# Fitting a helical minibinder to the loops of a blue copper domain

How does a small bundle of helices hold onto a surface made of loops? Such a site mixes nonpolar side chains with charges, amides and exposed backbone. A binder has to cover the greasy parts while giving any polar group it buries a substitute for water.

Our target is a blue (type 1) copper domain-containing protein from Actinomycetota, and our binder is a 63-residue minibinder. Every structure and binding outcome here is computed, and none is measured.

Target sequence: MQRSTKVTLAAVLFSSVLAACGGSSASESVVIPDTVGLEVHAVSGLKFDASSYTATAGDIEVAYVNEDSIRHTLVVVEGDTKVGSFELKVNKSGDVDLGTINLPAGNYVLLCTVPGHQNMKADLTVK

Starting binder: SRELRRRFMRAMRKIMVLPEASQRAFMEALREFRRTGDEDLLREFFSNDDAEDMARYTRRYLQ

Predicted starting complex, target first:
């Protein structure tokens, strides 16, 4: 089952604090749930924050964090085939998107699908 | 206005620092936006706020 959940609300854990801490570095600070098994950051230069990632087979909760200033997406590919309907989207600096993907053990590729971002990819090894 | 032009230029600079293939992809989207008025073409590359600024400036000053 492929699911994507926008978690603008995950940062809401600071909602009662946001009014009191208006000077916080919210755009530079990201709250990632402990249940996340794969965390990927989009960074400047049309790159992810690593060239390779690992995750444990089964239901994987993925967090996608935008450290860049433009829109990025995240999909999972096996060979030439996109895995299911899984897609995470982050539109501006500081955005976080969460989703769950079920992956058997294997070798995958993470890609950004924004037009012109074809070289934005990384290896994903699922064990 | 001067503020809209400034916001447009800020958004455009985010594209101008990218590799040529990415710049070409955006320039094609901008041309199609000018032809069709479809703002979703710009939202493929930007936050909603930046795309809106791009759209407003382009409609007013670039056709």
């Amino acid at each position: 089952m492929q699911r994507s959940t926008k978690v603008t609300l995950a940062a809401v854990l600071f909602s009662s604090v946001l009014a009191a801490c208006g000077g916080s570095s919210a755009s530079e600070s990201v709250v990632i749930p402990d249940t996340v098994g794969l965390e990927v950051h989009a960074v400047s230069g049309l790159k992810f924050d690593a060239s390779s990632y690992t995750a444990t087979a089964g239901d994987i909760e993925v967090a996608y964090v935008n450290e860049d200033s433009i829109r990025h997406t995240l999909v999972v590919v096996e060979g030439d085939t996109k895995v299911g309907s899984f897609e995470l989207k982050v539109n501006k600096s500081g955005d976080v998107d969460l989703g769950t993907i079920n992956l058997p053990a294997g070798n995958y590729v993470l890609l950004c699908t924004v037009p012109g971002h074809q070289n934005m990819k990384a290896d994903l090894t699922v064990k | 206005s001067r503020e809209l032009r400034r916001r447009f230029m800020r958004a455009m600079r985010k594209i101008m620092v990218l590799p040529e293939a990415s710049q070409r992809a955006f320039m094609e989207a901008l041309r199609e936006f000018r032809r069709t008025g479809d703002e979703d073409l710009l939202r493929e590359f930007f936050s909603n706020d930046d795309a809106e600024d791009m759209a407003r400036y382009t409609r007013r000053y670039l056709q």

Each trial makes one or two replacements in the parent sequence, meaning the best binder so far.

## The helices and their connecting loops

Trial 1. Does R56E, in binder helix 4, loosen the hold on the target?

Prediction: Yes, the hold is reduced. The replacement turns a positive charge negative, but neither the starting binder nor the variant can be placed reliably on the target, so no contact explains the loss.

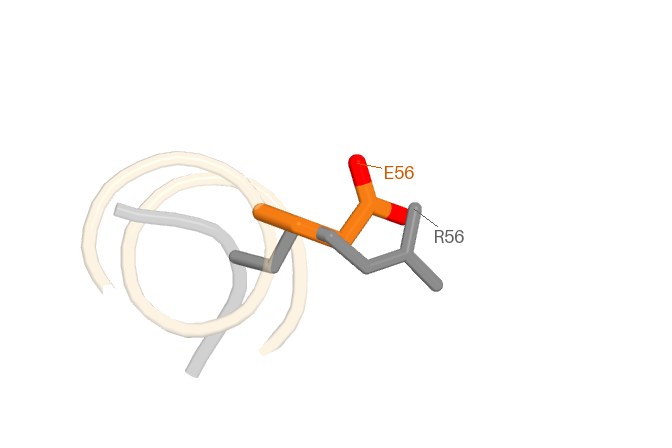
Binder replacement R56E, old side chain gray and new orange, with no target residue (blue in these close-ups) near enough to draw. Each close-up shows one of several predicted models, with close polar atoms joined by dashes; the text counts only contacts that most of the models share.

Trial 2. Do K14L in helix 1 and S22T in helix 2 together improve or worsen binding?

Prediction: They worsen it. One removes a charge, and the other adds a methyl group beside a hydroxyl. With the binder's position still uncertain, neither can be singled out.

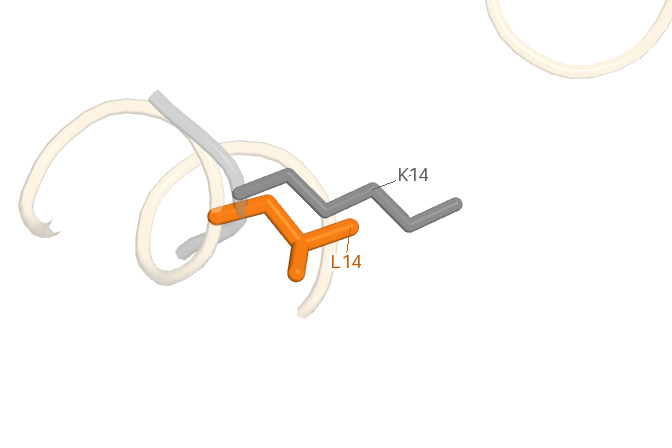
Binder replacement K14L, with no target residue close enough to draw.

Trial 3. Does R43Y, in helix 3, enhance binding?

Prediction: No, it reduces binding. An aromatic ring takes the place of a flexible cation, and the modelled complex remains too doubtful to say why that hurts.

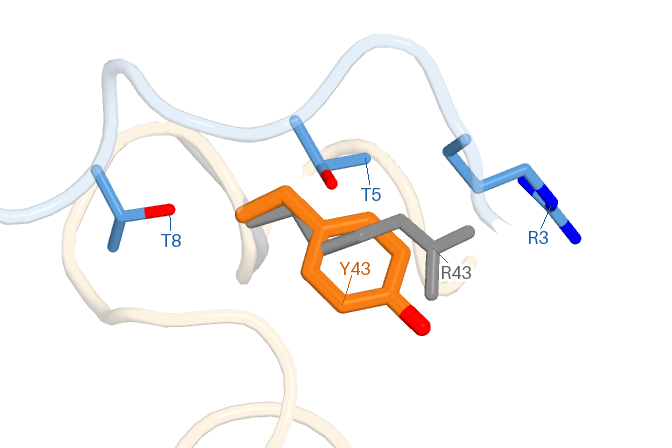
Binder replacement R43Y, with target R3, T5 and T8.

Trial 4. How would you classify F45I with F46E, where helix 3 runs into a loop: affinity-enhancing, affinity-reducing or neutral?

Prediction: Affinity-reducing. Two aromatic rings give way to a branched aliphatic group and an acid. Lost nonpolar surface may matter, but there are no dependable contacts to check this against.

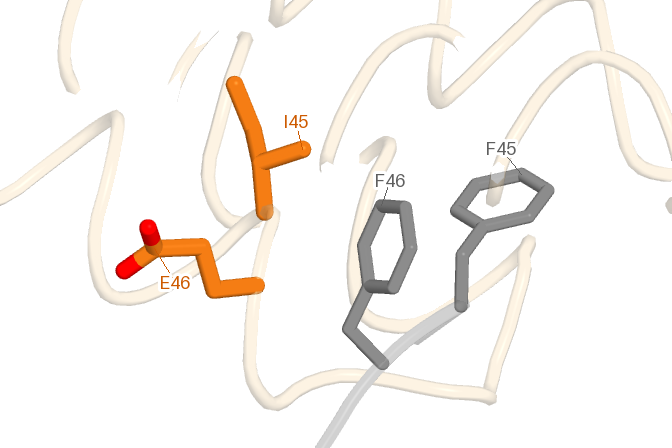
Binder replacements F45I and F46E, with no target residue in drawing range.

Trial 5. Is P19A, in the first loop, combined with A25T in helix 2, neutral for binding?

Prediction: No, it is detrimental. Removing proline frees the backbone, and threonine suits a helix less well than alanine. Either could contribute, though the binder has no settled placement in which to judge them.

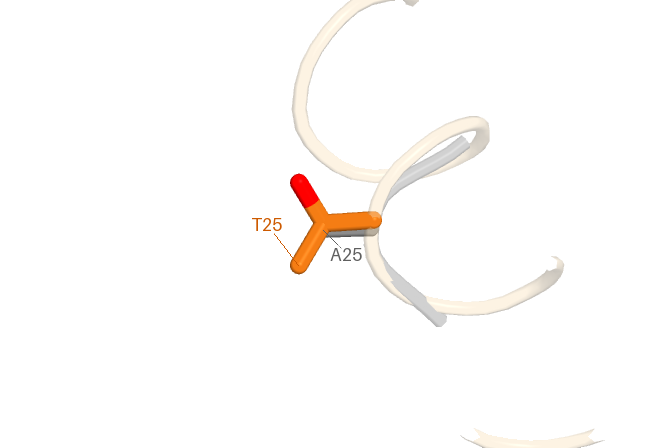
Binder replacement A25T, with no target residue near enough to show.

## The loop after helix 3

Trial 6. What does S47T, in this binder loop, do to affinity?

Prediction: It reduces affinity. Threonine keeps the hydroxyl and adds a branch next to the backbone. Neither version docks convincingly, so the cause is unclear.

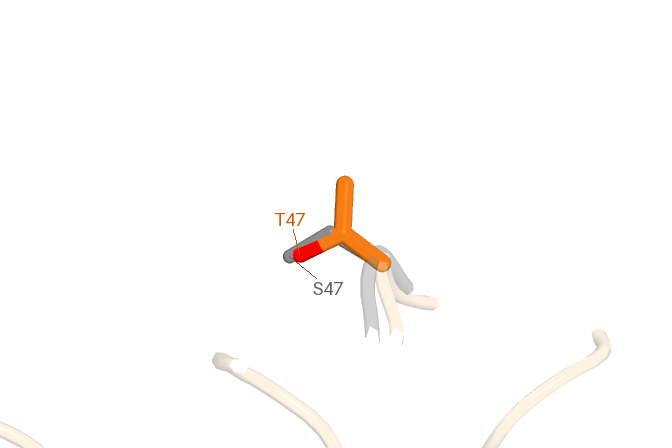
Binder replacement S47T, with no target residue close enough to draw.

Trial 7. Does F46A, one residue earlier, weaken the hold on the target?

Prediction: Yes, the hold weakens. Cutting the side chain back to a methyl group leaves the binding mode unresolved. The starting binder remains the parent sequence.

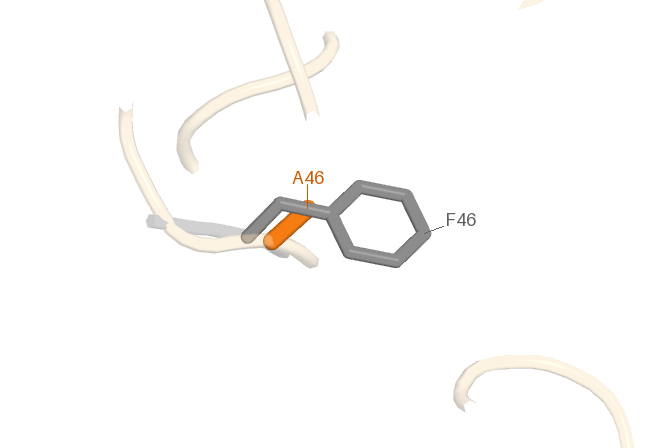
Binder replacement F46A, with no target residue in drawing range.

Trial 8. Can you tell whether F46L, at the same position, improves or worsens binding?

Prediction: It improves binding greatly. The binder now takes a well-defined place on the target, although its L46 only grazes target I70, R71 and N91.

Such light contact cannot explain the whole gain. Perhaps a medium-sized nonpolar side chain lets this loop settle, where phenylalanine is too bulky and alanine too small. The loss with glutamate fits that idea, though F45I accompanied it. F46L is carried forward.

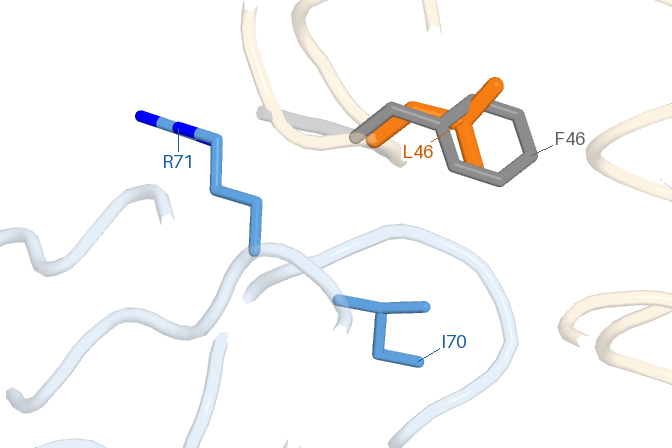
Binder replacement F46L, with target I70 and R71.

## Around target R71 and N91

Trial 9. Does A21L in helix 2, together with E44I in helix 3, enhance binding?

Prediction: No, it reduces binding sharply. In the parent sequence, binder A21 just brushes target G116. Binder E44 does much more, making a salt bridge and a backbone hydrogen bond with target R71 while resting against target P115. Isoleucine cannot pair with that charge, and the variant has no reliable placement. Suspicion falls on E44I, but this trial cannot separate the two replacements.

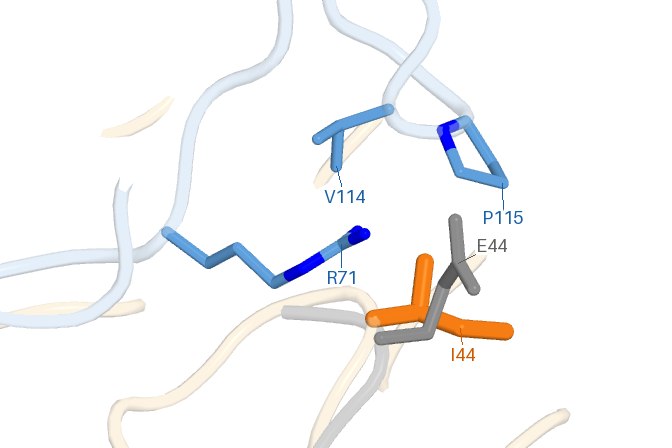
Binder replacement E44I, with target R71, V114 and P115.

Trial 10. Would you call E44N alone affinity-enhancing, affinity-reducing or neutral?

Prediction: Strongly affinity-reducing. The defined complex is lost again. Asparagine is polar, but it is uncharged and shorter than glutamate. Both results at this position suggest that target R71 needs a negative charge with enough reach.

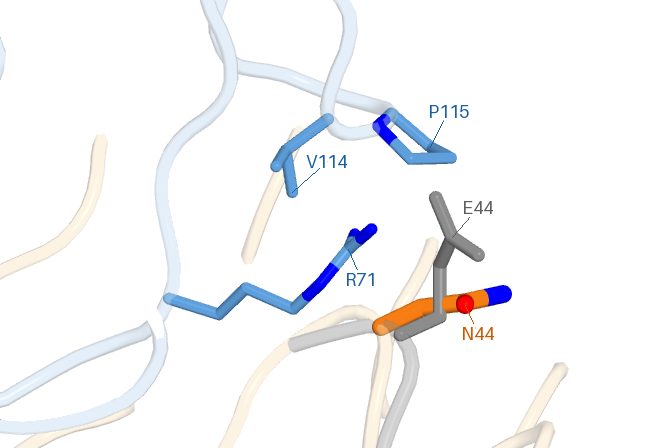
Binder replacement E44N, with target R71, V114 and P115.

Trial 11. Is N48D, at the start of helix 4, neutral as far as binding goes?

Prediction: No, it is detrimental. Binder N48 hydrogen-bonds to target N91 through both backbone and side chain, whereas D48 hardly meets it. Aspartate has almost the same shape, but it adds a charge and lacks the amide's hydrogen-bond donor, which probably spoils the pairing.

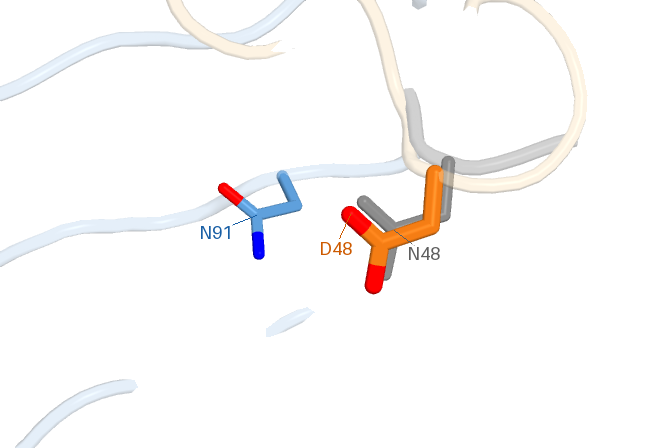
Binder replacement N48D, with target N91.

## The first loop and helix 4

Trial 12. What happens to affinity with L18I, in the binder's first loop?

Prediction: It falls steeply. Binder L18 nestles against target L46 and I70, while the isoleucine variant finds no clear seat. The two side chains are isomers, so shape is the likely issue. Branching closer to the backbone may disturb either the packing or the loop itself.

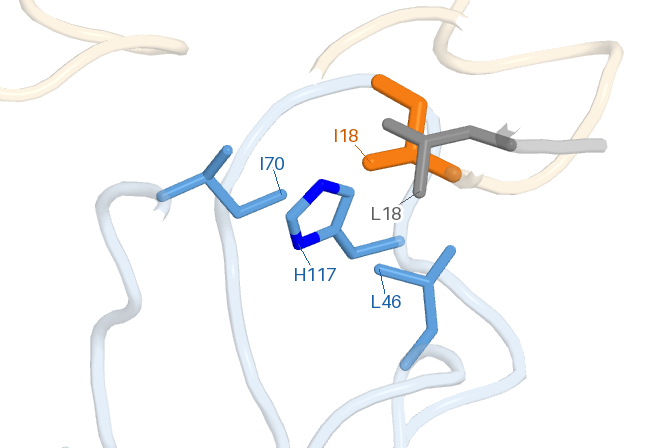
Binder replacement L18I, with target L46, I70 and H117.

Trial 13. Does R56N, in helix 4, reduce the binder's hold?

Prediction: No, the hold is about the same. Neither arginine nor asparagine keeps a steady contact with the target here. The earlier loss with glutamate, in a different parent sequence, cautions against assuming that any residue will do. The parent sequence still carries only F46L.

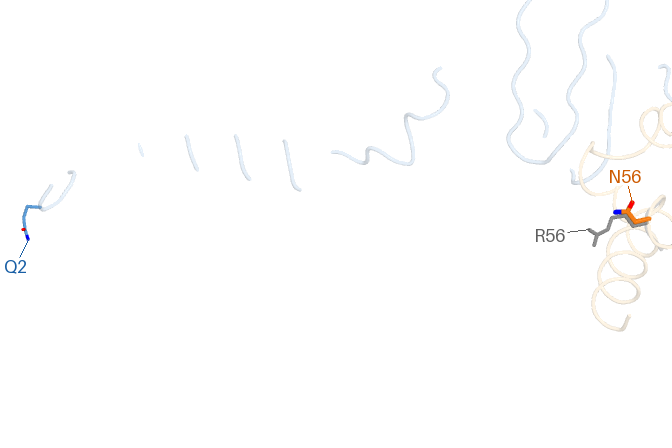
Binder replacement R56N, with target Q2.

## Around the target loop from V114 to N119

Trial 14. Does A21Q, in helix 2, enhance binding?

Prediction: Yes, it enhances binding. Where alanine only skims target G116, the longer glutamine reaches target Q118 and forms a hydrogen bond. Elsewhere, binder S22 stops packing against target G116, and binder N48 loses its hydrogen bonds to target N91. The new bond may help offset those losses, and A21Q joins the parent sequence.

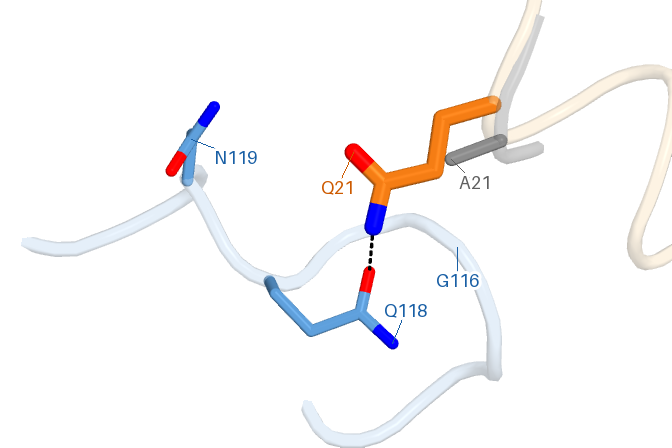
Binder replacement A21Q, with target G116, Q118 and N119.

Trial 15. Does A25R, a turn further along helix 2, improve or worsen binding?

Prediction: It worsens binding greatly. The methyl group of binder A25 lies against target P115, and with arginine the binder can no longer be positioned with confidence. A long, charged side chain probably has no room at so close a nonpolar contact.

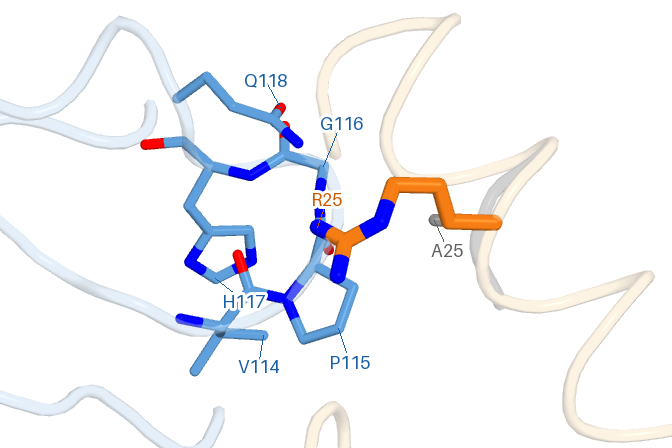
Binder replacement A25R, with target V114, P115, G116, H117 and Q118.

Trial 16. How would you classify S22A in helix 2 with A55V in helix 4: affinity-enhancing, affinity-reducing or neutral?

Prediction: Affinity-enhancing. Binder S22 hydrogen-bonds to the backbone of target G116, and A22 instead fits against that glycine. Further off, binder S47 gains contact with target N91, and binder N48 recovers its hydrogen bonds to it.

Position 55 makes no lasting target contact before or after. That makes S22A the more direct explanation, but valine could act through the binder's fold, so the credit stays with the pair. Both are carried forward.

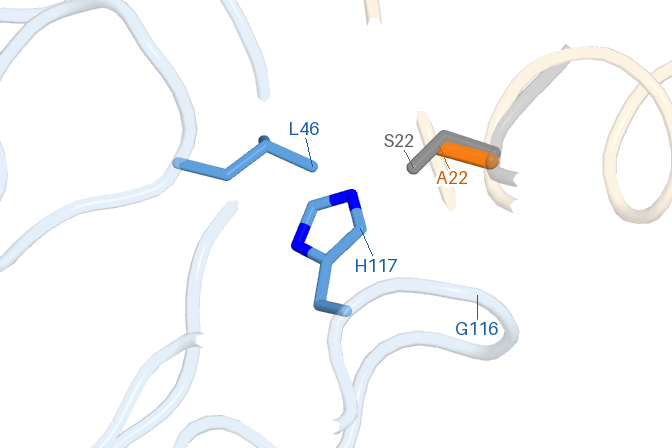
Binder replacement S22A, with target L46, G116 and H117.

Trial 17. Is L18W in the first loop, with E44W in helix 3, a neutral change?

Prediction: No, it is severely detrimental. The variant has no dependable binding mode. It gives up both the leucine that meets target L46 and I70 and the glutamate that pairs with target R71. Each position is sensitive on its own, so either bulky tryptophan could be enough to cause the loss.

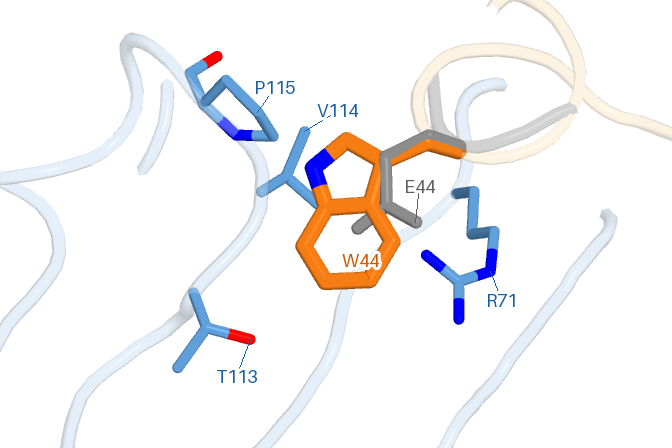
Binder replacement E44W, with target R71, T113, V114 and P115.

## The whole interface

The best design is the parent sequence from trial 16, carrying A21Q, S22A, F46L and A55V. It is predicted to bind far better than the starting binder, with a confidently modelled interface.

Final binder: SRELRRRFMRAMRKIMVLPEQAQRAFMEALREFRRTGDEDLLREFLSNDDAEDMVRYTRRYLQ

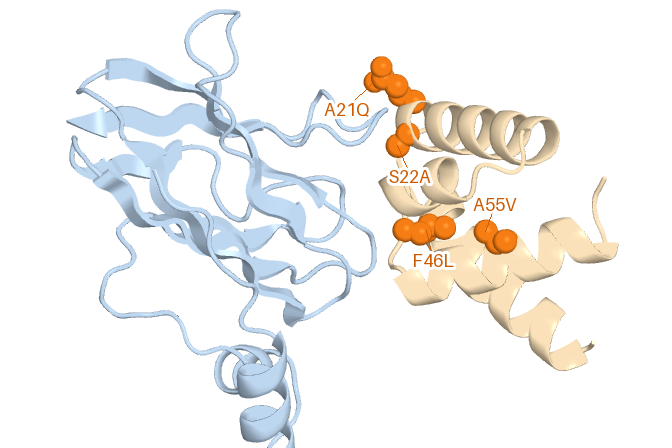
The final complex, with the target pale blue, the binder pale orange and side chains that differ from the start as orange spheres.

What, then, does this target want? The predictions favor glutamate at binder position 44 to pair with target R71. Beside it, binder F45 makes a backbone-to-backbone hydrogen bond with that arginine and covers target V114 and P115. Leucine is preferred at binder position 46, perhaps to shape the loop, and at position 18, against target L46 and I70. Binder P19 also meets target L46, and binder K14 leans on target S69, though neither is tested alone.

Along helix 2, the predictions favor small side chains, with binder A22 against target G116 and binder A25 against target P115. Glutamine is favored at position 21, although its bond to target Q118 is not among the final model's main contacts. Neutral polar residues suit the other edge of the site, where binder S47 touches target N91 and K92, and binder N48 hydrogen-bonds to target N91.

The predictions argue against removing the binder's charge at 44, adding an acid at 48, changing the leucine's shape at 18, placing a long charged residue at 25, or using phenylalanine or alanine at 46.